# Shaping a minibinder against an ABC transporter ATP-binding component

The starting design is a 63-residue minibinder with two helices joined by a long loop. Its target is the ATP-binding component of an iron chelating ABC transporter from Lactobacillaceae. All structures and binding effects here are modelled, with no experimental test.

Target: MTLLNVNQLHFAYGDRTIFDQVSFDLEPGQIMTILGPNGVGKSTLLSCLTNQLKEANGQININDRPLDFWTPKDLAQHMALVPQDYRSGAHLTVIDYLTTARAPYLGLGQVPNGKDEQLAIDVLEDLGIKQLLHRRLPTLSGGQMQLVAIARALVQEPELLILDEPMAALDLGRQRQVLKIVQQLAKRGVAIILTTHIPNQALLLNDQVGLLFPGGNSLLDIVRR

Starting binder: MSREERRRARRIFRREVEEALDESPDPKNFFKFNGLNKASREKRIEAMVDYMEAYYEEQRRKQ

A model of the two together, with the target as the first chain:
């Protein structure tokens, strides 16, 4: 049984191929690092994997079932996305923001309960940011907000965690912190996909590396060399 | 960069890639995409070294 199976995935905008012949499997505890220059199509690939872009050719299966088998609510119980860019004008506290991640598990008319709040607190503690619990989102630094975004995804309790350039806007100390968090989550059995343009991060994570090259259909350039 | 400097940089990058492969829990599946899942170990190393060279050359130009 394979948590994620991607077979011969292809996507183009008109006649501009973004990626082609993307195939890989991912099991619990494994890390796929998608490495490529900015603008090569890393976020587009993640949009296909999260069912935000449905026009790709090929197959994507979660737990041996096609991606379109899952309702959005069911899919959210299996995977969580940490996007690259987020802006919030909301006056939510960190704890309130995190508990919204429990929505996939709530029935009609239900709101997050004390167990959901305790889970959020435990995640903040695991990430070493419990002191941010009552802070409002607009008061956070970019690095703090990145960790809070990761925390929110973890409160969703996903089998698969997808991180879009999670270190791109961080200083070296915060980058090391995120890399360590990723490694610890994988050791706990979480399957991880992350994107980066920084090659040493892919080497450090030391699992699978999906290499995307510039030029519009970069997946074919190395085969022709 | 001179040809000599380029050769030195590529040797360093190759060593780093080889060390990562040696420490990998599944070296055969370490590199994917662009046909790399079917490529020889040498071609996989070379592709990564090419990427690293291009990345660090771009970082130099931003200084």
């Amino acid at each position: 049984m394979t948590l994620l199976n991607v077979n011969q995935l292809h996507f183009a905008y008109g006649d501009r191929t973004i990626f082609d012949q993307v195939s890989f499997d991912l099991e619990p505890g494994q890390i796929m690092t998608i490495l490529g220059p900015n603008g090569v199509g890393k976020s587009t690939l993640l949009s296909c994997l999260t069912n935000q872009l449905k026009e790709a050719n090929g197959q994507i299966n979660i737990n041996d079932r096609p991606l379109d088998f899952w309702t959005p609510k069911d899919l959210a119980q299996h995977m969580a996305l940490v996007p690259q860019d987020y802006r919030s004008g909301a006056h939510l506290t960190v704890i309130d923001y995190l508990t919204t991640a429990r929505a996939p598990y709530l029935g009609l008319g239900q709101v997050p309960n004390g167990k959901d709040e305790q889970l959020a607190i435990d995640v903040l503690e695991d990430l070493g940011i419990k002191q941010l619990l009552h802070r409002r989102l607009p008061t956070l630094s970019g690095g703090q907000m990145q960790l809070v975004a990761i925390a929110r995804a973890l409160v969703q309790e996903p089998e698969l965690l997808i991180l879009d350039e999670p270190m791109a806007a961080l200083d070296l100390g915060r980058q090391r912190q995120v890399l360590k968090i990723v490694q610890q989550l994988a050791k706990r059995g979480v399957a991880i996909i992350l994107t980066t343009h920084i090659p040493n991060q892919a080497l450090l994570l030391n699992d699978q590396v999906g290499l995307l090259f510039p030029g519009g259909n970069s997946l074919l350039d190395i085969v022709r060399r | 960069m001179s040809r000599e400097e380029r050769r030195r940089a590529r040797r360093i990058f190759r060593r780093e890639v080889e060390e990562a492969l040696d420490e990998s829990p599944d070296p055969k599946n370490f590199f994917k995409f662009n046909g790399l899942n079917k490529a020889s170990r040498e071609k996989r190393i070379e592709a990564m070294v090419d990427y690293m060279e291009a990345y660090y050359e771009e970082q130099r130009r931003k200084q």

The binder's loop runs along a target strand, pairing backbones with Val209 and Leu211. The first helix rests on target Leu203, and the second covers target Leu35 to Pro37 and His197 to Asn200. Each round makes swaps in the parent sequence, the best design so far, and is judged against it.

## The loop and its flanking helices

How does p.Asp26Asn/p.Lys32Ile alter predicted recognition of the target? Recognition improves, and both swaps are kept. Binder Asp26 has no steady contact, whereas Asn26 hydrogen-bonds to target Gln30 and Asp207, plausibly helped by removing a negative charge near that aspartate. Binder Ile32 keeps lysine's backbone bonds but loses its packing on target Met32. Nearby, binder Ser24 and Pro25 engage the target. Neither swap can be credited alone.

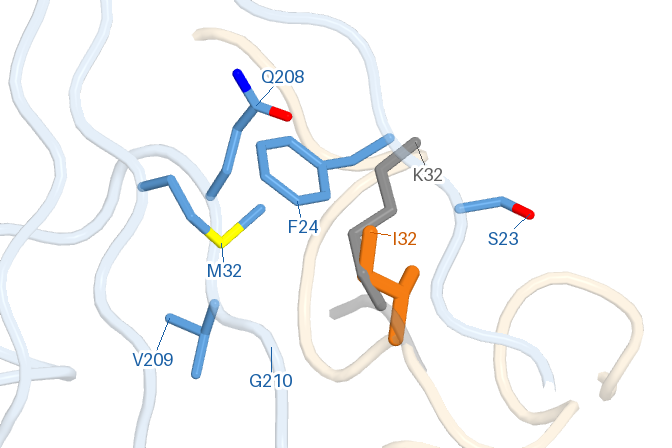
The p.Lys32Ile swap near target Met32 and Val209, with the old side chain gray, the new one orange and target residues blue. The close-ups each come from a single predicted structure, whose polar contacts are dashed; the discussion ignores those that don't recur across predictions.

Is predicted binding diminished in the p.Ser24His/p.Tyr55Thr variant? Yes, greatly, so the parent sequence stays. Binder Ser24 bonds to the backbone of target Asn206 and Asp207, while histidine keeps only the Asn206 bond. Binder Tyr55 spans target His197, Ile198 and Pro199, but the short threonine reaches only Pro199.

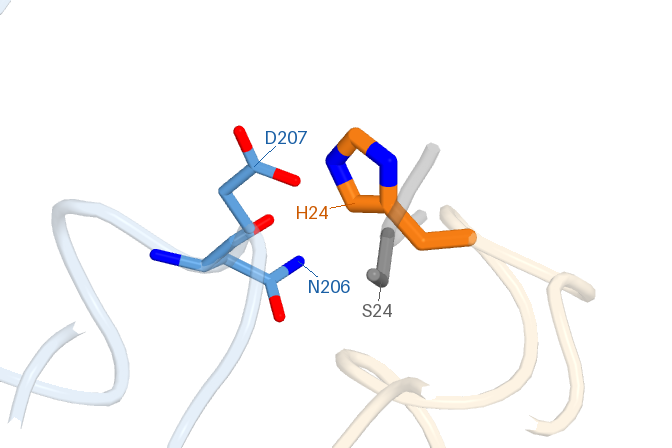
The p.Ser24His swap beside target Asn206 and Asp207.

Does p.Asn34Gly/p.Asn37Glu raise, lower or preserve predicted binding? It raises it, and both swaps are carried forward. Binder Gly34 trades asparagine's packing on target Phe213 for a backbone hydrogen bond with target Gln21, perhaps because glycine allows a turn that other residues resist. Binder position 37, previously free, now grazes the same glutamine.

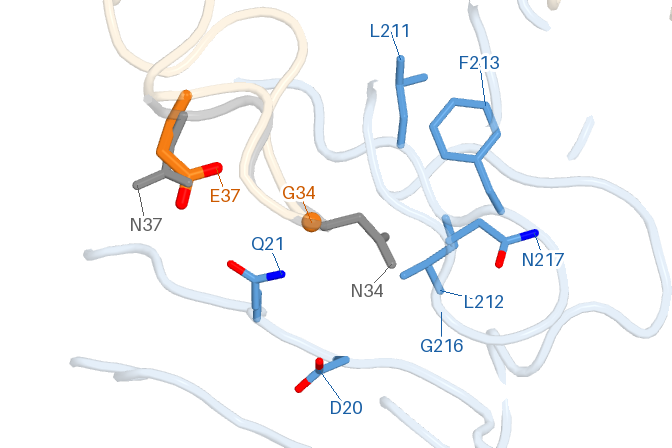
The p.Asn34Gly/p.Asn37Glu swaps near target Gln21 and Phe213.

Does p.Ala20Leu/p.Ala39Phe bring stronger predicted binding than the parent sequence? No, binding weakens sharply, and the pair is dropped. Binder Leu20 extends alanine's contact from target Leu203 to Asn206, and binder Phe39 turns a glancing touch into packing on target Leu219 and Leu220. Yet binder Ser24 and Pro25 lose their hold, suggesting that the added bulk displaces the loop.

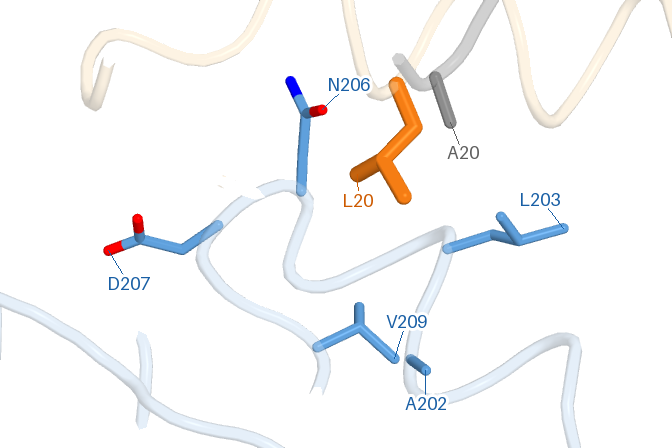
The p.Ala20Leu swap beside target Leu203 and Asn206.

## Around the target's strands

How does p.Glu23Ser/p.Phe30Val/p.Lys43Glu alter modelled recognition? Recognition worsens, so none is kept. Binder Phe30 covers target Asn206 to Val209, whereas valine only brushes Val209, probably being too short. Binder Ser23 gains a hydrogen bond to target Asn206, and binder position 43 remains marginal.

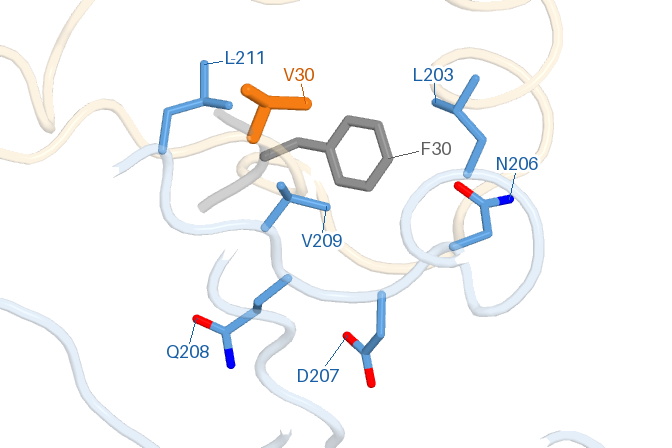
The p.Phe30Val swap beside target Asn206 to Val209.

Is predicted binding diminished in the p.Arg6Gln/p.Phe33Tyr variant? Yes, severely, and it is discarded. Binder position 6 has no steady contact either way. Binder Phe33 nestles among target Val22, Phe24, Met32, Ile34, Gly210, Leu211 and Leu212, while tyrosine retains only Val22 and Leu212. This greasy pocket likely cannot accommodate the added hydroxyl.

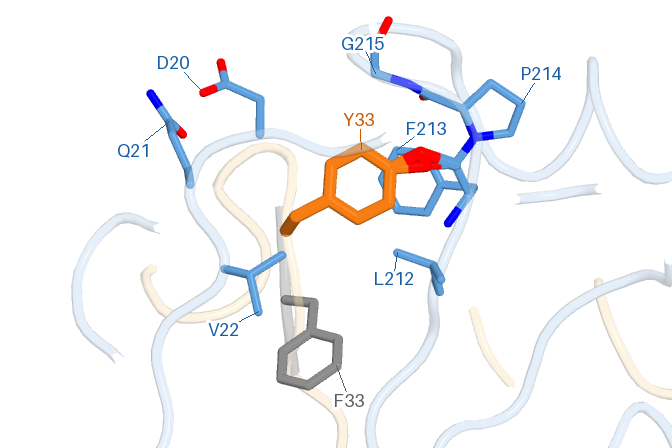
The p.Phe33Tyr swap near target Val22 and Leu212.

Does p.Ile32Val/p.Lys43Glu raise, lower or preserve expected binding? It lowers it, and the parent sequence stands. Binder Val32 packs on target Met32 but loses isoleucine's backbone bond to target Leu211. Binder Glu43 forms a salt bridge with target Arg224, which lysine lacks, yet the variant still falls behind. Since p.Lys43Glu also features in an earlier setback, blame cannot rest on valine alone.

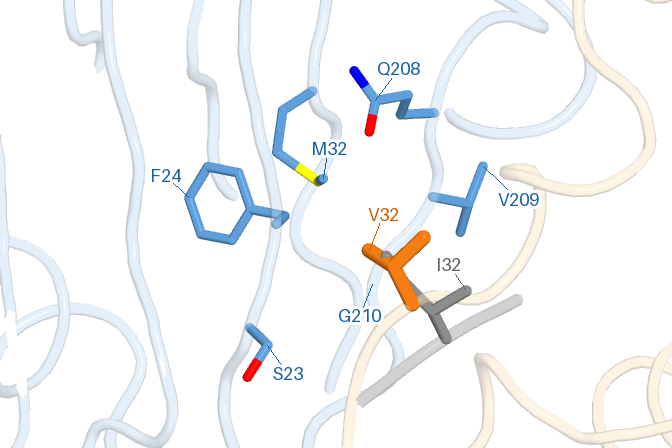
The p.Ile32Val swap near target Met32 and Val209.

Does p.Pro25Ile/p.Glu53Gln give stronger predicted binding than the parent sequence? No, binding is far weaker, and both swaps are dropped. Binder Pro25 rests on target Asp207, whereas isoleucine finds no steady partner; binder position 53 has none before or after. The pose shifts and binder Ser24 loses its hydrogen bonds, so proline's rigidity may hold this stretch in shape.

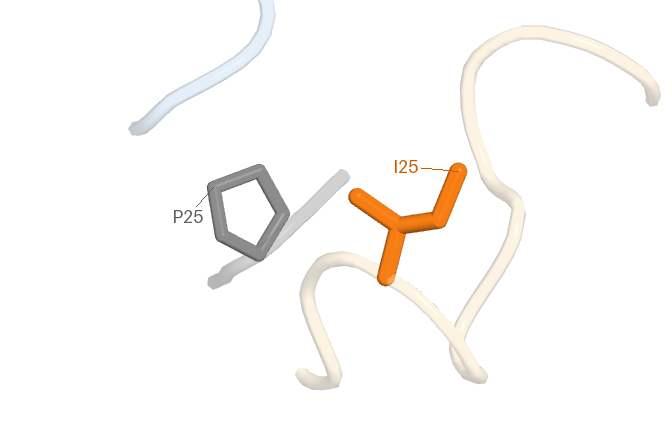
The p.Pro25Ile swap, with the old binder laid onto the new pose and no target residue close enough to draw.

How does p.Ala20Ser/p.Ile32Asn alter computed recognition? Recognition worsens, leaving the parent sequence in place. Binder Ser20 adds a hydrogen bond to target Leu203's backbone, and binder Asn32 adds one to target Gln208. However, Asn32, like valine, loses the backbone bond to target Leu211, and binder Asn29 loses its bonds to the strand. The new polar contacts seem a poor exchange.

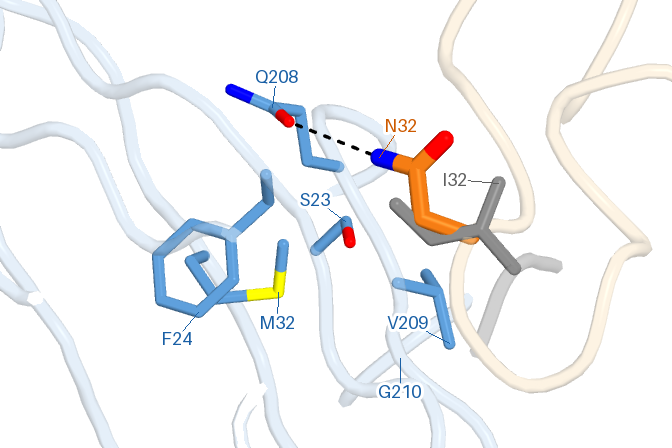
The p.Ile32Asn swap near target Gln208 and Val209.

Is predicted binding diminished in the p.Ser24Gln/p.Ala47Lys variant? Yes, and it is set aside. Binder Gln24 leans on target Asn206 without serine's hydrogen bonds, while binder Lys47, like alanine, only skims target Leu211. As with histidine at position 24, the first helix loses packing on target Leu203, suggesting that this spot suits a small side chain.

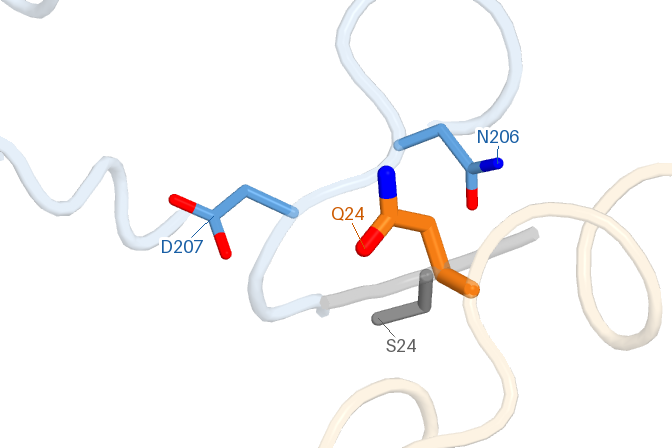
The p.Ser24Gln swap beside target Asn206 and Asp207.

Does p.Arg3Glu/p.Val17Ala/p.Phe30Met raise, lower or preserve predicted binding? It raises it, and all three enter the parent sequence. Binder Met30, longer than valine, keeps phenylalanine's packing on target Asn206, Gln208 and Val209, though not Asp207. Binder Phe31 gains target Leu211, binder Ala17 touches target Leu203 less than valine does, and binder position 3 stays clear. These contacts do not readily explain the gain.

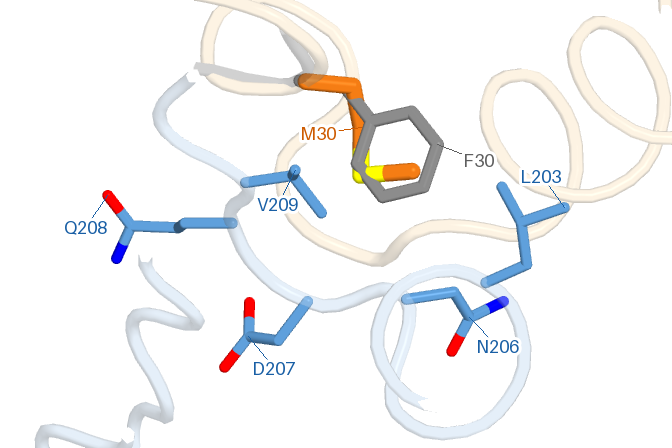
The p.Phe30Met swap beside target Asn206, Gln208 and Val209.

## The second helix and the neighbouring loop

Does p.Asn29Thr/p.Tyr51Val bring stronger predicted binding than the parent sequence? No, it fares far worse and is rejected. In the parent, binder Asn29 hydrogen-bonds to target Gln208 and Val209. Binder Tyr51 lies across target Leu35, Gly36, Pro37 and Pro199 and bonds to the backbone of Gly36 and His197. Valine has neither its reach nor its hydroxyl, but the variant cannot be placed reliably, so its contacts are unknown.

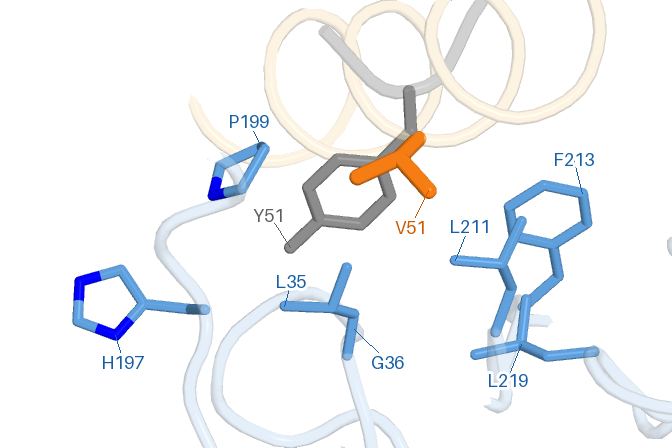
The p.Tyr51Val swap near target Leu35, Gly36, His197 and Pro199.

How does p.Asn29Tyr/p.Met48Lys alter modelled recognition? Recognition worsens drastically, and neither swap survives. Again no trustworthy pose emerges. Tyrosine replaces binder Asn29's compact amide, and lysine brings charge where binder Met48 packs against nonpolar target Leu35, Pro199 and Leu203. Either could be responsible.

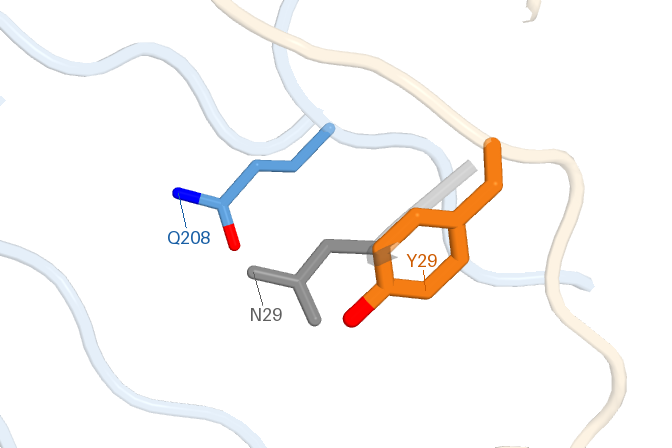
The p.Asn29Tyr swap near target Gln208, with the variant laid onto the earlier design's pose.

Is predicted binding diminished in the p.Ala47Val/p.Tyr56Gln variant? No, it is about the same, so the parent sequence is retained. Binder Val47 packs on target Phe213, where alanine only grazes target Leu211 and Leu219. Binder Gln56 loses tyrosine's hydrogen bond to target Asn200. The effects may cancel, or both may be small.

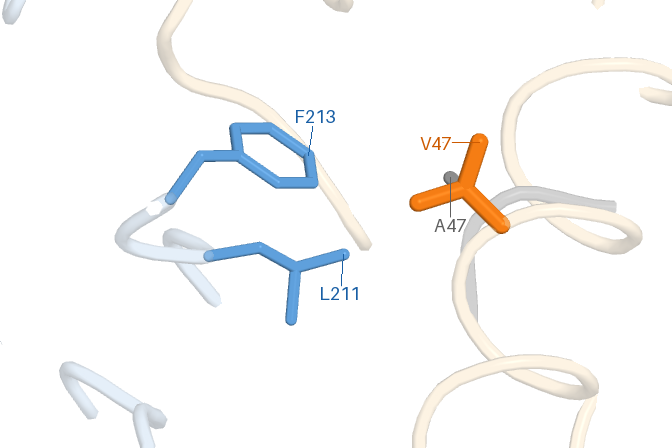
The p.Ala47Val swap beside target Leu211 and Phe213.

Does p.Glu46Ile/p.Met48Gln raise, lower or preserve predicted binding? It lowers it substantially, and the swaps are dropped. Binder position 46 makes no steady contact with either side chain. Binder Gln48 only brushes target Leu35, Pro199 and Leu203, where methionine packs. Together with the lysine result, this suggests that the patch needs a nonpolar partner.

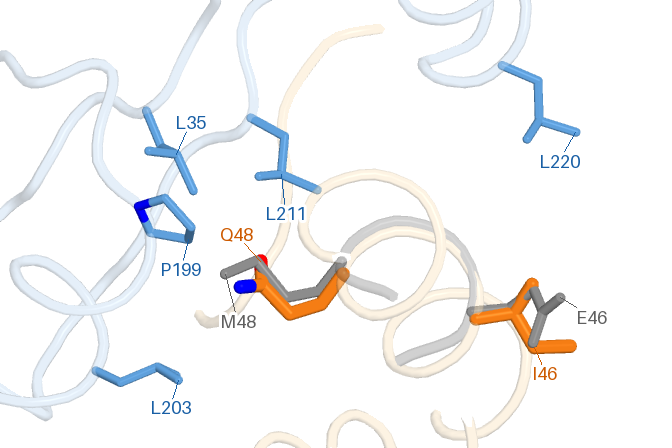
The p.Glu46Ile/p.Met48Gln swaps near target Leu35, Pro199 and Leu203.

## What this target wants

The best design carries p.Arg3Glu/p.Val17Ala/p.Asp26Asn/p.Phe30Met/p.Lys32Ile/p.Asn34Gly/p.Asn37Glu. It is predicted to bind far better than the start, with a confidently modelled interface.

Final binder: MSEEERRRARRIFRREAEEALDESPNPKNMFIFGGLEKASREKRIEAMVDYMEAYYEEQRRKQ

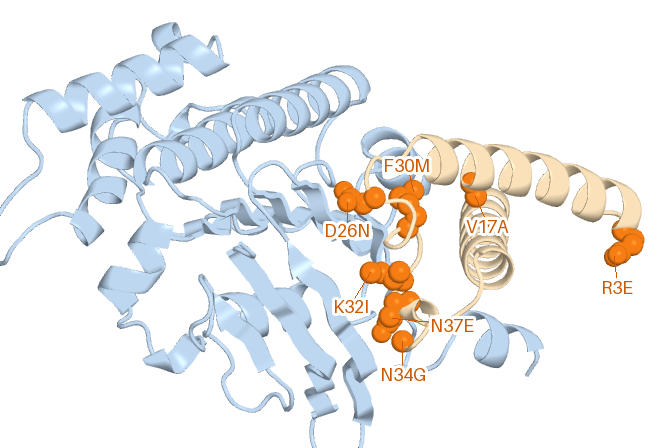
The final complex, with the target pale blue, the binder pale orange and side chains that differ from the start as orange spheres.

The predictions favor a binder loop that pairs its backbone with target Val209, Leu211 and Gln21, using Phe31, Ile32 and Gly34, while Phe33 fills the hydrophobic pocket. Along target Asn206 to Val209, they favor the binder's small Ser24, rigid Pro25, amide-bearing Asn26 and Asn29, and a long nonpolar residue at position 30. On the binder's second helix, they favor nonpolar Met48 and aromatic Tyr51 and Tyr55 around target Pro199, with the untested Met52 packing alongside.

Because swaps come in groups, these preferences are inferences. They argue against bulk at binder positions 20 and 24, a hydroxyl at 33, polarity at 48 and short side chains at 30, 51 and 55, and against adding contacts at the expense of the loop's existing hydrogen bonds.